# Mutating a nanobody against an aldehyde-activating protein

The target is the aldehyde-activating protein from *Hydrogenophaga*.

Target sequence: MKSFTGGCLCGAIRYEITAEAGPSRICWCRDCQKISSNGTVNVIFPSDAIQITGAPGQHEKTADSGNTVTRRFCPSCGSQLFSDSSGRPGLTVVRVGTLDEPSAVRPTTNIWVASAPSWACVDPSLEQFEGAPVVAPQPKT

Starting nanobody (numbered sequentially, not by an antibody scheme): DVQLVESGGGLVQPGGSLRLSCAASESLPSNALIAWYRQGPGEQRELVAVIFSSVYTNYADSVKGRFTISRDNAKNMVYLLMSNLRPEDTAVYYCNREGFGPWGQGTQVTVSS

Computed backbone of the complex, before any changes:
């Protein structure tokens, strides 16, 4: 059984996850840029597999899809840790950079690439989507 | 634009079995996580099972050992095989791609004692 550990910069928030990692993606939407100053590298886990020590703060925002997105962070140091969406009940996105071993997860996809700034290094070897991931990327031409 | 359509629900006695189907309108990429959810009367929608890349599966504790999620890439289908059904499994069952796209109509499963 796989397990992962991580936490915020200052150590006030820690977590342990007892599950295999789900999809890992780099999101370039404008909200992700505001929280990371870059693409945000995310990985999905079942919410009930995540055990948290400490008290994260949270911020809610209604996305363009109509879903409520809740982002949880360390109120002492500001580290962004998790996000949840009302469109994905029971699944939680974890910021890969907060894992104790970030190399244990490898992103396979870039999403919302249409929003990436002109200087962004978007890895061309990964699958890319202009917006949200769909079954197949739309042709550019 | 990807549609996921649920089917296979019905009325079944306790201890019975059903197989639910989730048909995708287009090929699902290997990096898609497909989840089955259920919503009982007056309850919140809850996660039942997930499948990612055919080797990763996870189940809610309430269904472990009784339900099996599987994926048939050639047929563009995801299945939920439900065994040893109990009255508390009565719900509308939905399949969804990790929160992307709209929820479908669902398929009703009723386990009548």
């Amino acid at each position: 059984m796989k397990s992962f550990t991580g936490g915020c910069l200052c150590g006030a928030i820690r977590y342990e996850i007892t599950a295999e990692a789900g999809p890992s993606r780099i999101c370039w939407c404008r909200d992700c840029q505001k929280i990371s100053s870059n693409g945000t590298v995310n990985v999905i886990f079942p919410s009930d597999a995540i055990q948290i020590t400490g008290a994260p703060g949270q911020h809610e925002k209604t996305a363009d899809s109509g879903n409520t997105v809740t982002r949880r962070f360390c109120p002492s140091c500001g580290s962004q840790l998790f996000s949840d969406s009302s469109g994905r009940p029971g699944l939680t996105v974890v910021r890969v950079g907060t894992l104790d071993e970030p190399s244990a997860v490898r992103p396979t996809t870039n999403i919302w690439v249409a929003s990436a700034p002109s200087w962004a290094c978007v890895d061309p070897s990964l699958e890319q989507f202009e917006g949200a991931p769909v079954v197949a990327p739309q042709p550019k031409t | 634009d990807v549609q996921l359509v649920e089917s296979g629900g019905g009325l079944v006695q306790p201890g019975g079995s059903l197989r639910l189907s989730c048909a995708a309108s287009e090929s699902l990429p290997s990096n898609a996580l497909i989840a089955w959810y259920r919503q009982g009367p007056g309850e919140q929608r809850e996660l039942v099972a997930v499948i990612f890349s055919s080797v990763y599966t996870n189940y809610a504790d309430s269904v472990k050992g009784r339900f099996t999620i599987s994926r048939d890439n050639a047929k563009n289908m995801v299945y939920l095989l439900m065994s040893n059904l109990r009255p508390e499994d009565t719900a509308v069952y939905y399949c969804n791609r990790e929160g992307f796209g709209p929820w479908g109509q669902g398929t009703q499963v009723t386990v009548s004692s």

All structures and binding effects here are model predictions, and experiments might show otherwise.

## Mutant 1: L33->F, F52->I, G99->R, F100->S

With L33->F, F52->I, G99->R and F100->S in the nanobody, predicted affinity decreases. In the starting design, binder L33 rests on target P23, binder F52 on target G22 and P23, and binder F100 on target A132 and P133. Binder G99 grazes target R88, so an arginine there might be repelled. The mutant has no reliable pose, leaving the cause uncertain.

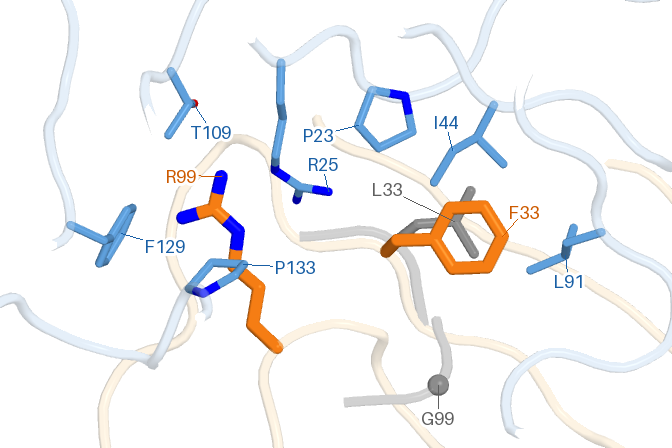
G99->R and L33->F overlaid on the starting pose near target P23, R25 and L91, with old side chains gray, new ones orange and target residues blue. Each close-up shows one of several predicted models, with close polar atoms joined by dashes; some don't hold up in repeat predictions, and the text doesn't count them.

## Mutant 2: S27->R, N58->D, F100->L

Combining S27->R, N58->D and F100->L is predicted to diminish binding. Originally, binder S27 has no stable contact and N58 lies against target P46. Leucine may fit target A132 and P133 less well than a flat ring does, but the model cannot place this mutant with confidence.

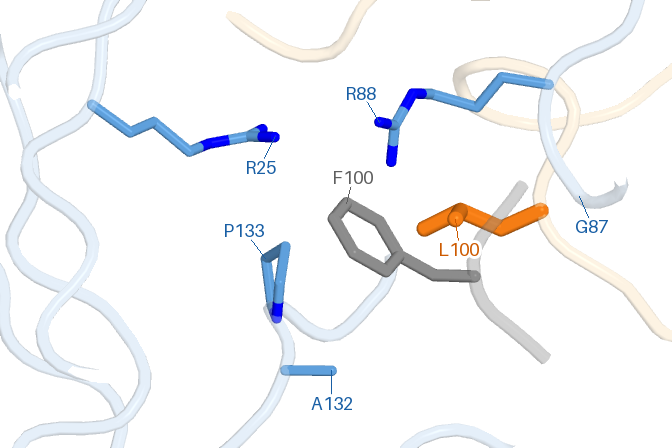
F100->L near target R88, A132 and P133.

## Mutant 3: P29->A, F52->K, N96->L, F100->G

Predicted affinity falls with P29->A, F52->K, N96->L and F100->G. Binder P29 and N96 have no steady contacts to lose, whereas both phenylalanines lie against target prolines. Removing those rings is a plausible cost, though the new pose is too uncertain to confirm it.

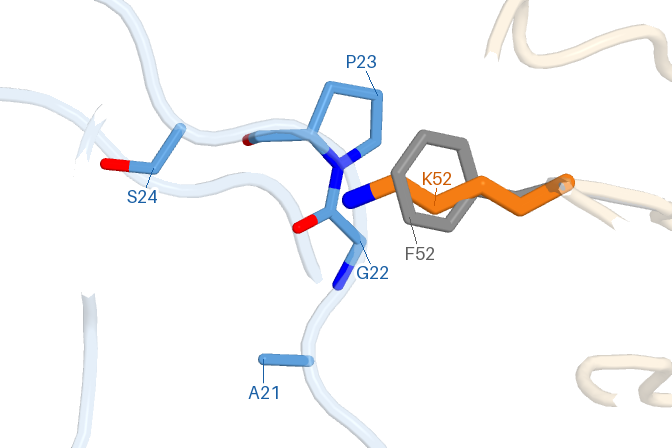
F52->K overlaid on the starting pose beside target A21, G22 and P23.

## Mutant 4: P29->L, R97->P, E98->K

Together, P29->L, R97->P and E98->K lower predicted affinity. In the starting design, binder R97 sits near the like-charged target R25, with which binder E98 forms a salt bridge. Lysine could turn that attraction into repulsion, and proline could distort the CDR3 loop. No dependable pose emerges, and the starting design remains the current lead.

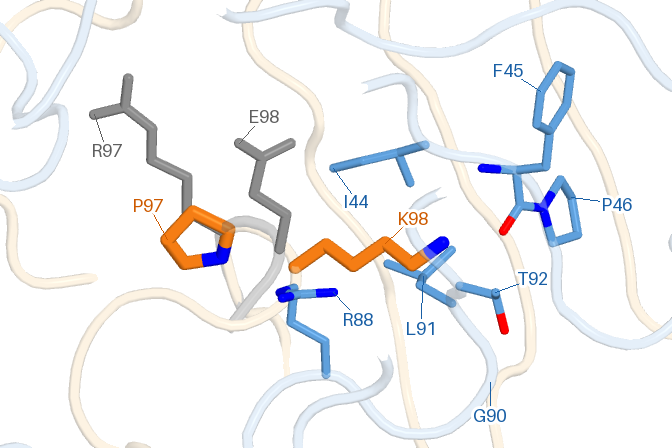
E98->K and R97->P overlaid on the starting pose near target I44, R88 and L91.

## Mutant 5: P29->S, N58->H, R97->F

With P29->S, N58->H and R97->F, predicted affinity increases greatly, making this the current lead. The pose shifts. Binder S29 meets target F129 and forms a backbone hydrogen bond with target V134, perhaps helped by release from proline's rigid ring. Binder F97 also meets target V134, replacing a charge near target R25, while binder H58 keeps the contact with target P46.

Elsewhere, binder V2, S27 and N31 gain contacts with target V134, A136 and T109, respectively. No single mutation can be credited.

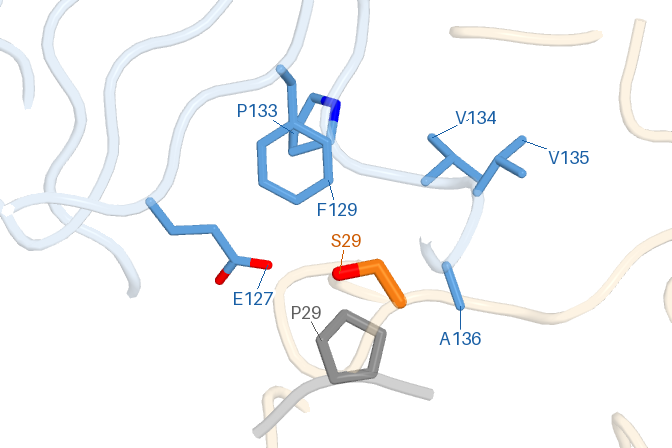
P29->S beside target F129 and V134.

## Mutant 6: A32->W, Y56->E, E98->Y

The set A32->W, Y56->E and E98->Y is predicted to diminish binding sharply. Binder W32 covers target F129 and P133 through V135, but the backbone bonds from binder S27 and S29 disappear. Binder E56 brings negative charge near target E20, and binder Y98 trades the salt bridge to target R25 for a hydrogen bond and packing. The added packing apparently cannot repay these costs.

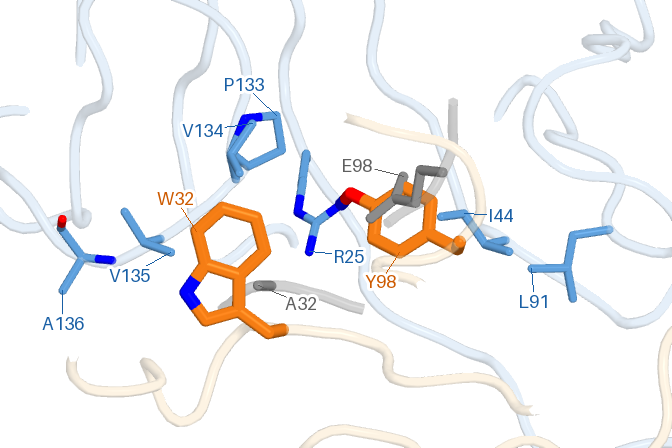
E98->Y and A32->W near target R25, I44, P133 and V134.

## Mutant 7: T57->A, E98->D, F100->Y

Predicted affinity increases with T57->A, E98->D and F100->Y, and all three enter the current lead. The shorter binder D98 forms salt bridges with both target R25 and R88, a plausible source of the gain. Binder Y100 preserves the ring's contacts with target A132, P133 and V134. Binder position 57 makes no lasting contact before or after.

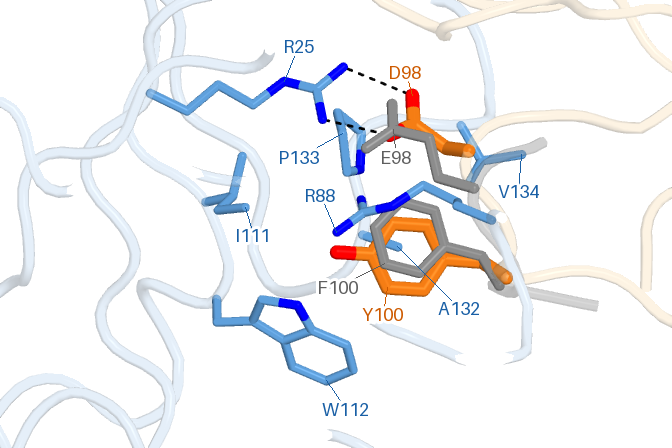
F100->Y and E98->D among target R25, R88, A132 and P133.

## Mutant 8: L28->I, V50->M, F52->M, D98->S

A large decrease in predicted affinity follows L28->I, V50->M, F52->M and D98->S. Binder S98, being neutral, loses both salt bridges, probably a major cost. Binder M52 gives up target A21, P46 and L91 while picking up P23. Contacts at binder positions 28 and 50 are unchanged.

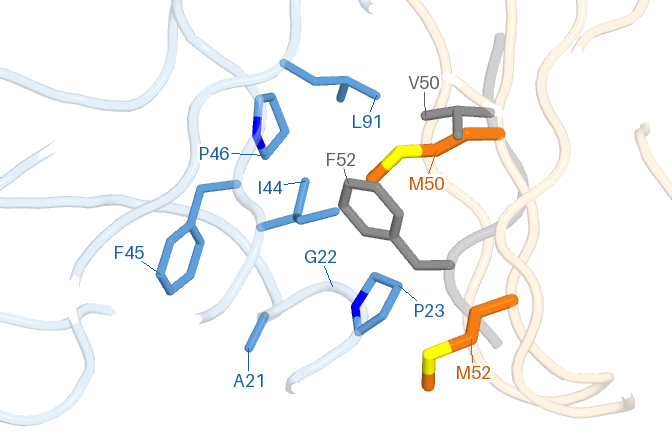
F52->M and V50->M near target G22, P23, P46 and L91.

## Mutant 9: E26->I, L28->I, D98->Q

Introducing E26->I, L28->I and D98->Q decreases predicted affinity. Binder I26 settles against target V135, and binder I28 remains peripheral. Binder Q98 hydrogen-bonds to target R25 but cannot form salt bridges, suggesting that polarity is no substitute for charge here.

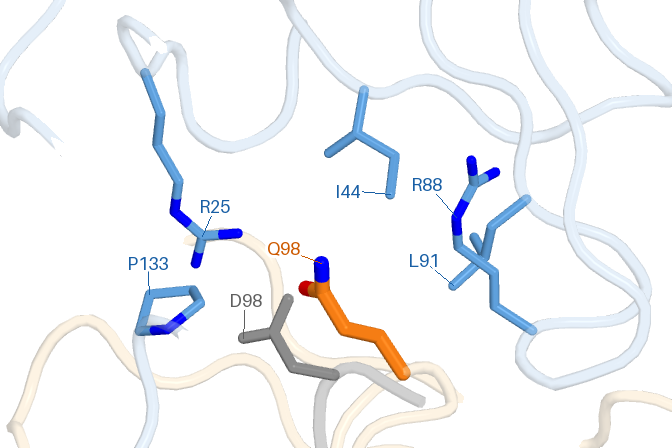
D98->Q beside target R25 and R88.

## Mutant 10: L28->I, F52->Y, N96->R

With L28->I, F52->Y and N96->R, predicted affinity is essentially unchanged, so the current lead stays. Binder Y52 reaches target E20 but leaves P46 and L91, and binder R96 hydrogen-bonds to the backbone of target G87. Meanwhile, binder S29 loses its hold on target F129 and V134. Gains and losses seem to cancel.

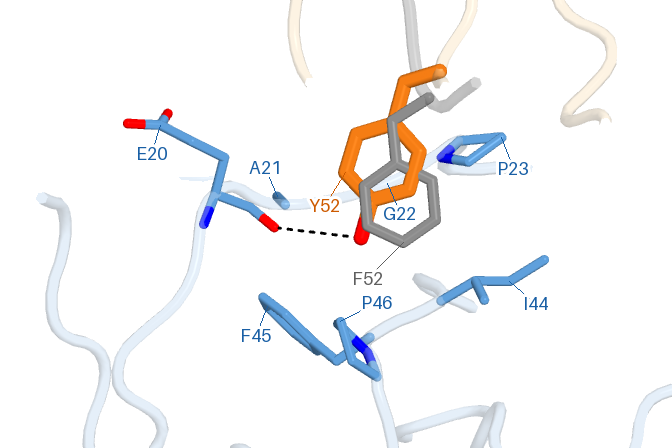
F52->Y beside target E20, A21 and G22.

## Mutant 11: L28->A, N31->D, V55->G, F97->R

The combination of L28->A, N31->D, V55->G and F97->R is predicted to boost binding and becomes the current lead. Binder D31 forms a salt bridge with target R25, hydrogen-bonds to target T108 and T109, and touches target P23. Its neighbor S30 gains hydrogen bonds to target E127.

This network may outweigh both the closeness of binder D31 to the negative target E127 and the lost backbone bonds from binder S27 and S29. Binder A28 and G55 make no steady contact. The restored binder R97 now only brushes target V135, without its earlier approach to target R25.

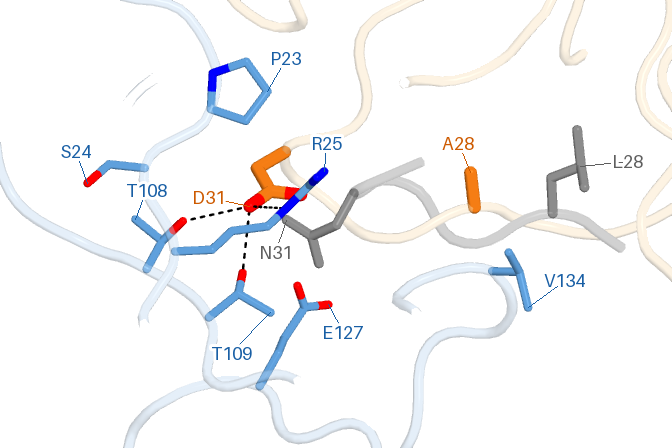
N31->D and L28->A near target R25, T108, T109 and E127.

## Mutant 12: S29->F, D31->H, R97->Y, Y100->G

Predicted affinity drops with S29->F, D31->H, R97->Y and Y100->G. Binder H31 replaces the aspartate's network with a hydrogen bond to target E127. Binder F29 loses target F129 despite its size, and binder G100 loses target A132 through V134. New packing between binder Y97 and target V135 appears insufficient to compensate.

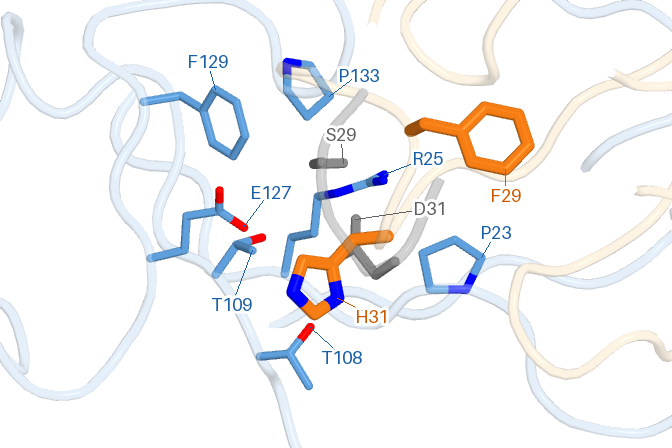
D31->H and S29->F near target R25, E127 and F129.

## Mutant 13: S30->L, L33->F, F52->Y, Y59->T

The mutations S30->L, L33->F, F52->Y and Y59->T are expected to diminish binding. Binder L30 loses the hydrogen bonds to target E127, binder F33 exchanges target I44 for G22, and binder T59 no longer grazes target D48. Although binder Y52 bonds to the backbone of target E20, the unmutated binder D31 loses its salt bridge. The bulkier residues may be displacing the CDR1 loop.

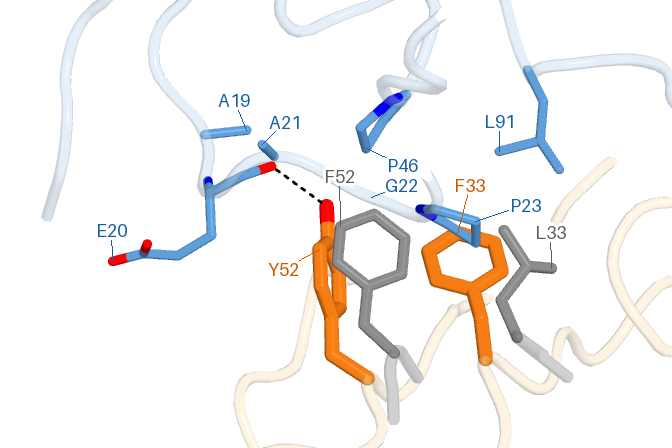
F52->Y and L33->F near target E20, G22, P23 and L91.

## Mutant 14: S29->T, D31->N, Y59->P

With S29->T, D31->N and Y59->P, predicted affinity decreases. Binder N31 hydrogen-bonds to target R25 and E127 but lacks the salt bridge, and binder S30 lets go of target E127. Neither T29 nor P59 in the binder holds a contact. Since asparagine resembles aspartate in shape, the result hints that charge matters, though the other mutations may contribute.

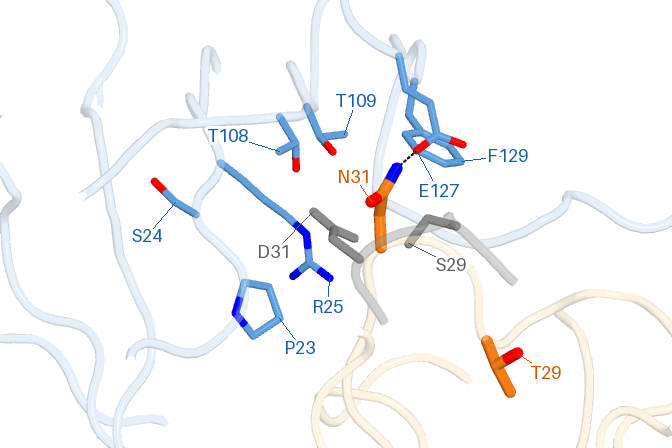
D31->N and S29->T near target R25, E127 and F129.

## Mutant 15: F52->Y, Y56->R, Y100->G

Predicted affinity falls steeply with F52->Y, Y56->R and Y100->G. Target E20 gains a salt bridge from binder R56 and a hydrogen bond to its backbone from binder Y52. However, binder G100 abandons target A132 through V134, and binder L33 loses target I44 and L91. The lost packing seems to outweigh the polar gains.

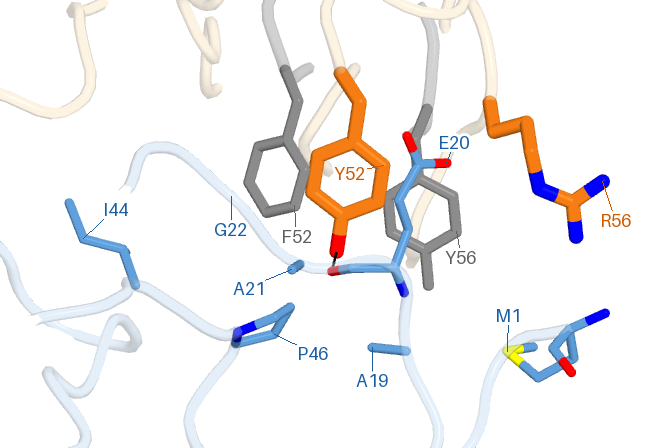
F52->Y and Y56->R near target A19, E20 and G22.

## The final design

Mutant 11 is the best overall, with predicted binding far above the start. It carries L28->A, P29->S, N31->D, V55->G, T57->A, N58->H, E98->D and F100->Y, with position 97 back to arginine.

Final sequence: DVQLVESGGGLVQPGGSLRLSCAASESASSDALIAWYRQGPGEQRELVAVIFSSGYAHYADSVKGRFTISRDNAKNMVYLLMSNLRPEDTAVYYCNRDGYGPWGQGTQVTVSS

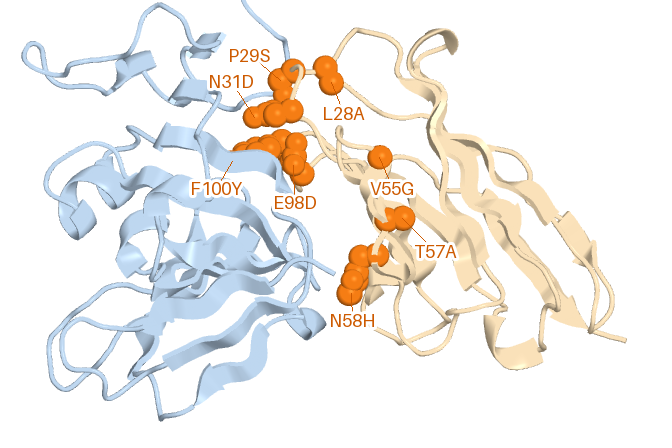
The final complex, with the target pale blue, the binder pale orange and side chains that differ from the start as orange spheres.

## What this target wants from a binder

Because mutations always come in groups, preferences at single positions are inferences. The predictions favor aspartates at binder positions 31 and 98, both pairing with target R25. They also favor small polar residues nearby, with binder S29 against target F129 and binder S30 bonding to target E127.

Around this charged center, the models favor an aromatic ring at binder position 100 against target A132 through V134, and leucine at 33 against target P23, I44 and L91. Binder F52 and Y56 cover target A19 through G22, with tyrosine apparently tolerable at 52. Binder H58 meets target P46 and D48, while framework Y37 and L47, never varied, contact target R88 through G90.

The predictions disfavor neutralizing either aspartate, removing the ring at binder position 100, placing a charge at 56, or crowding CDR1 with bulky side chains.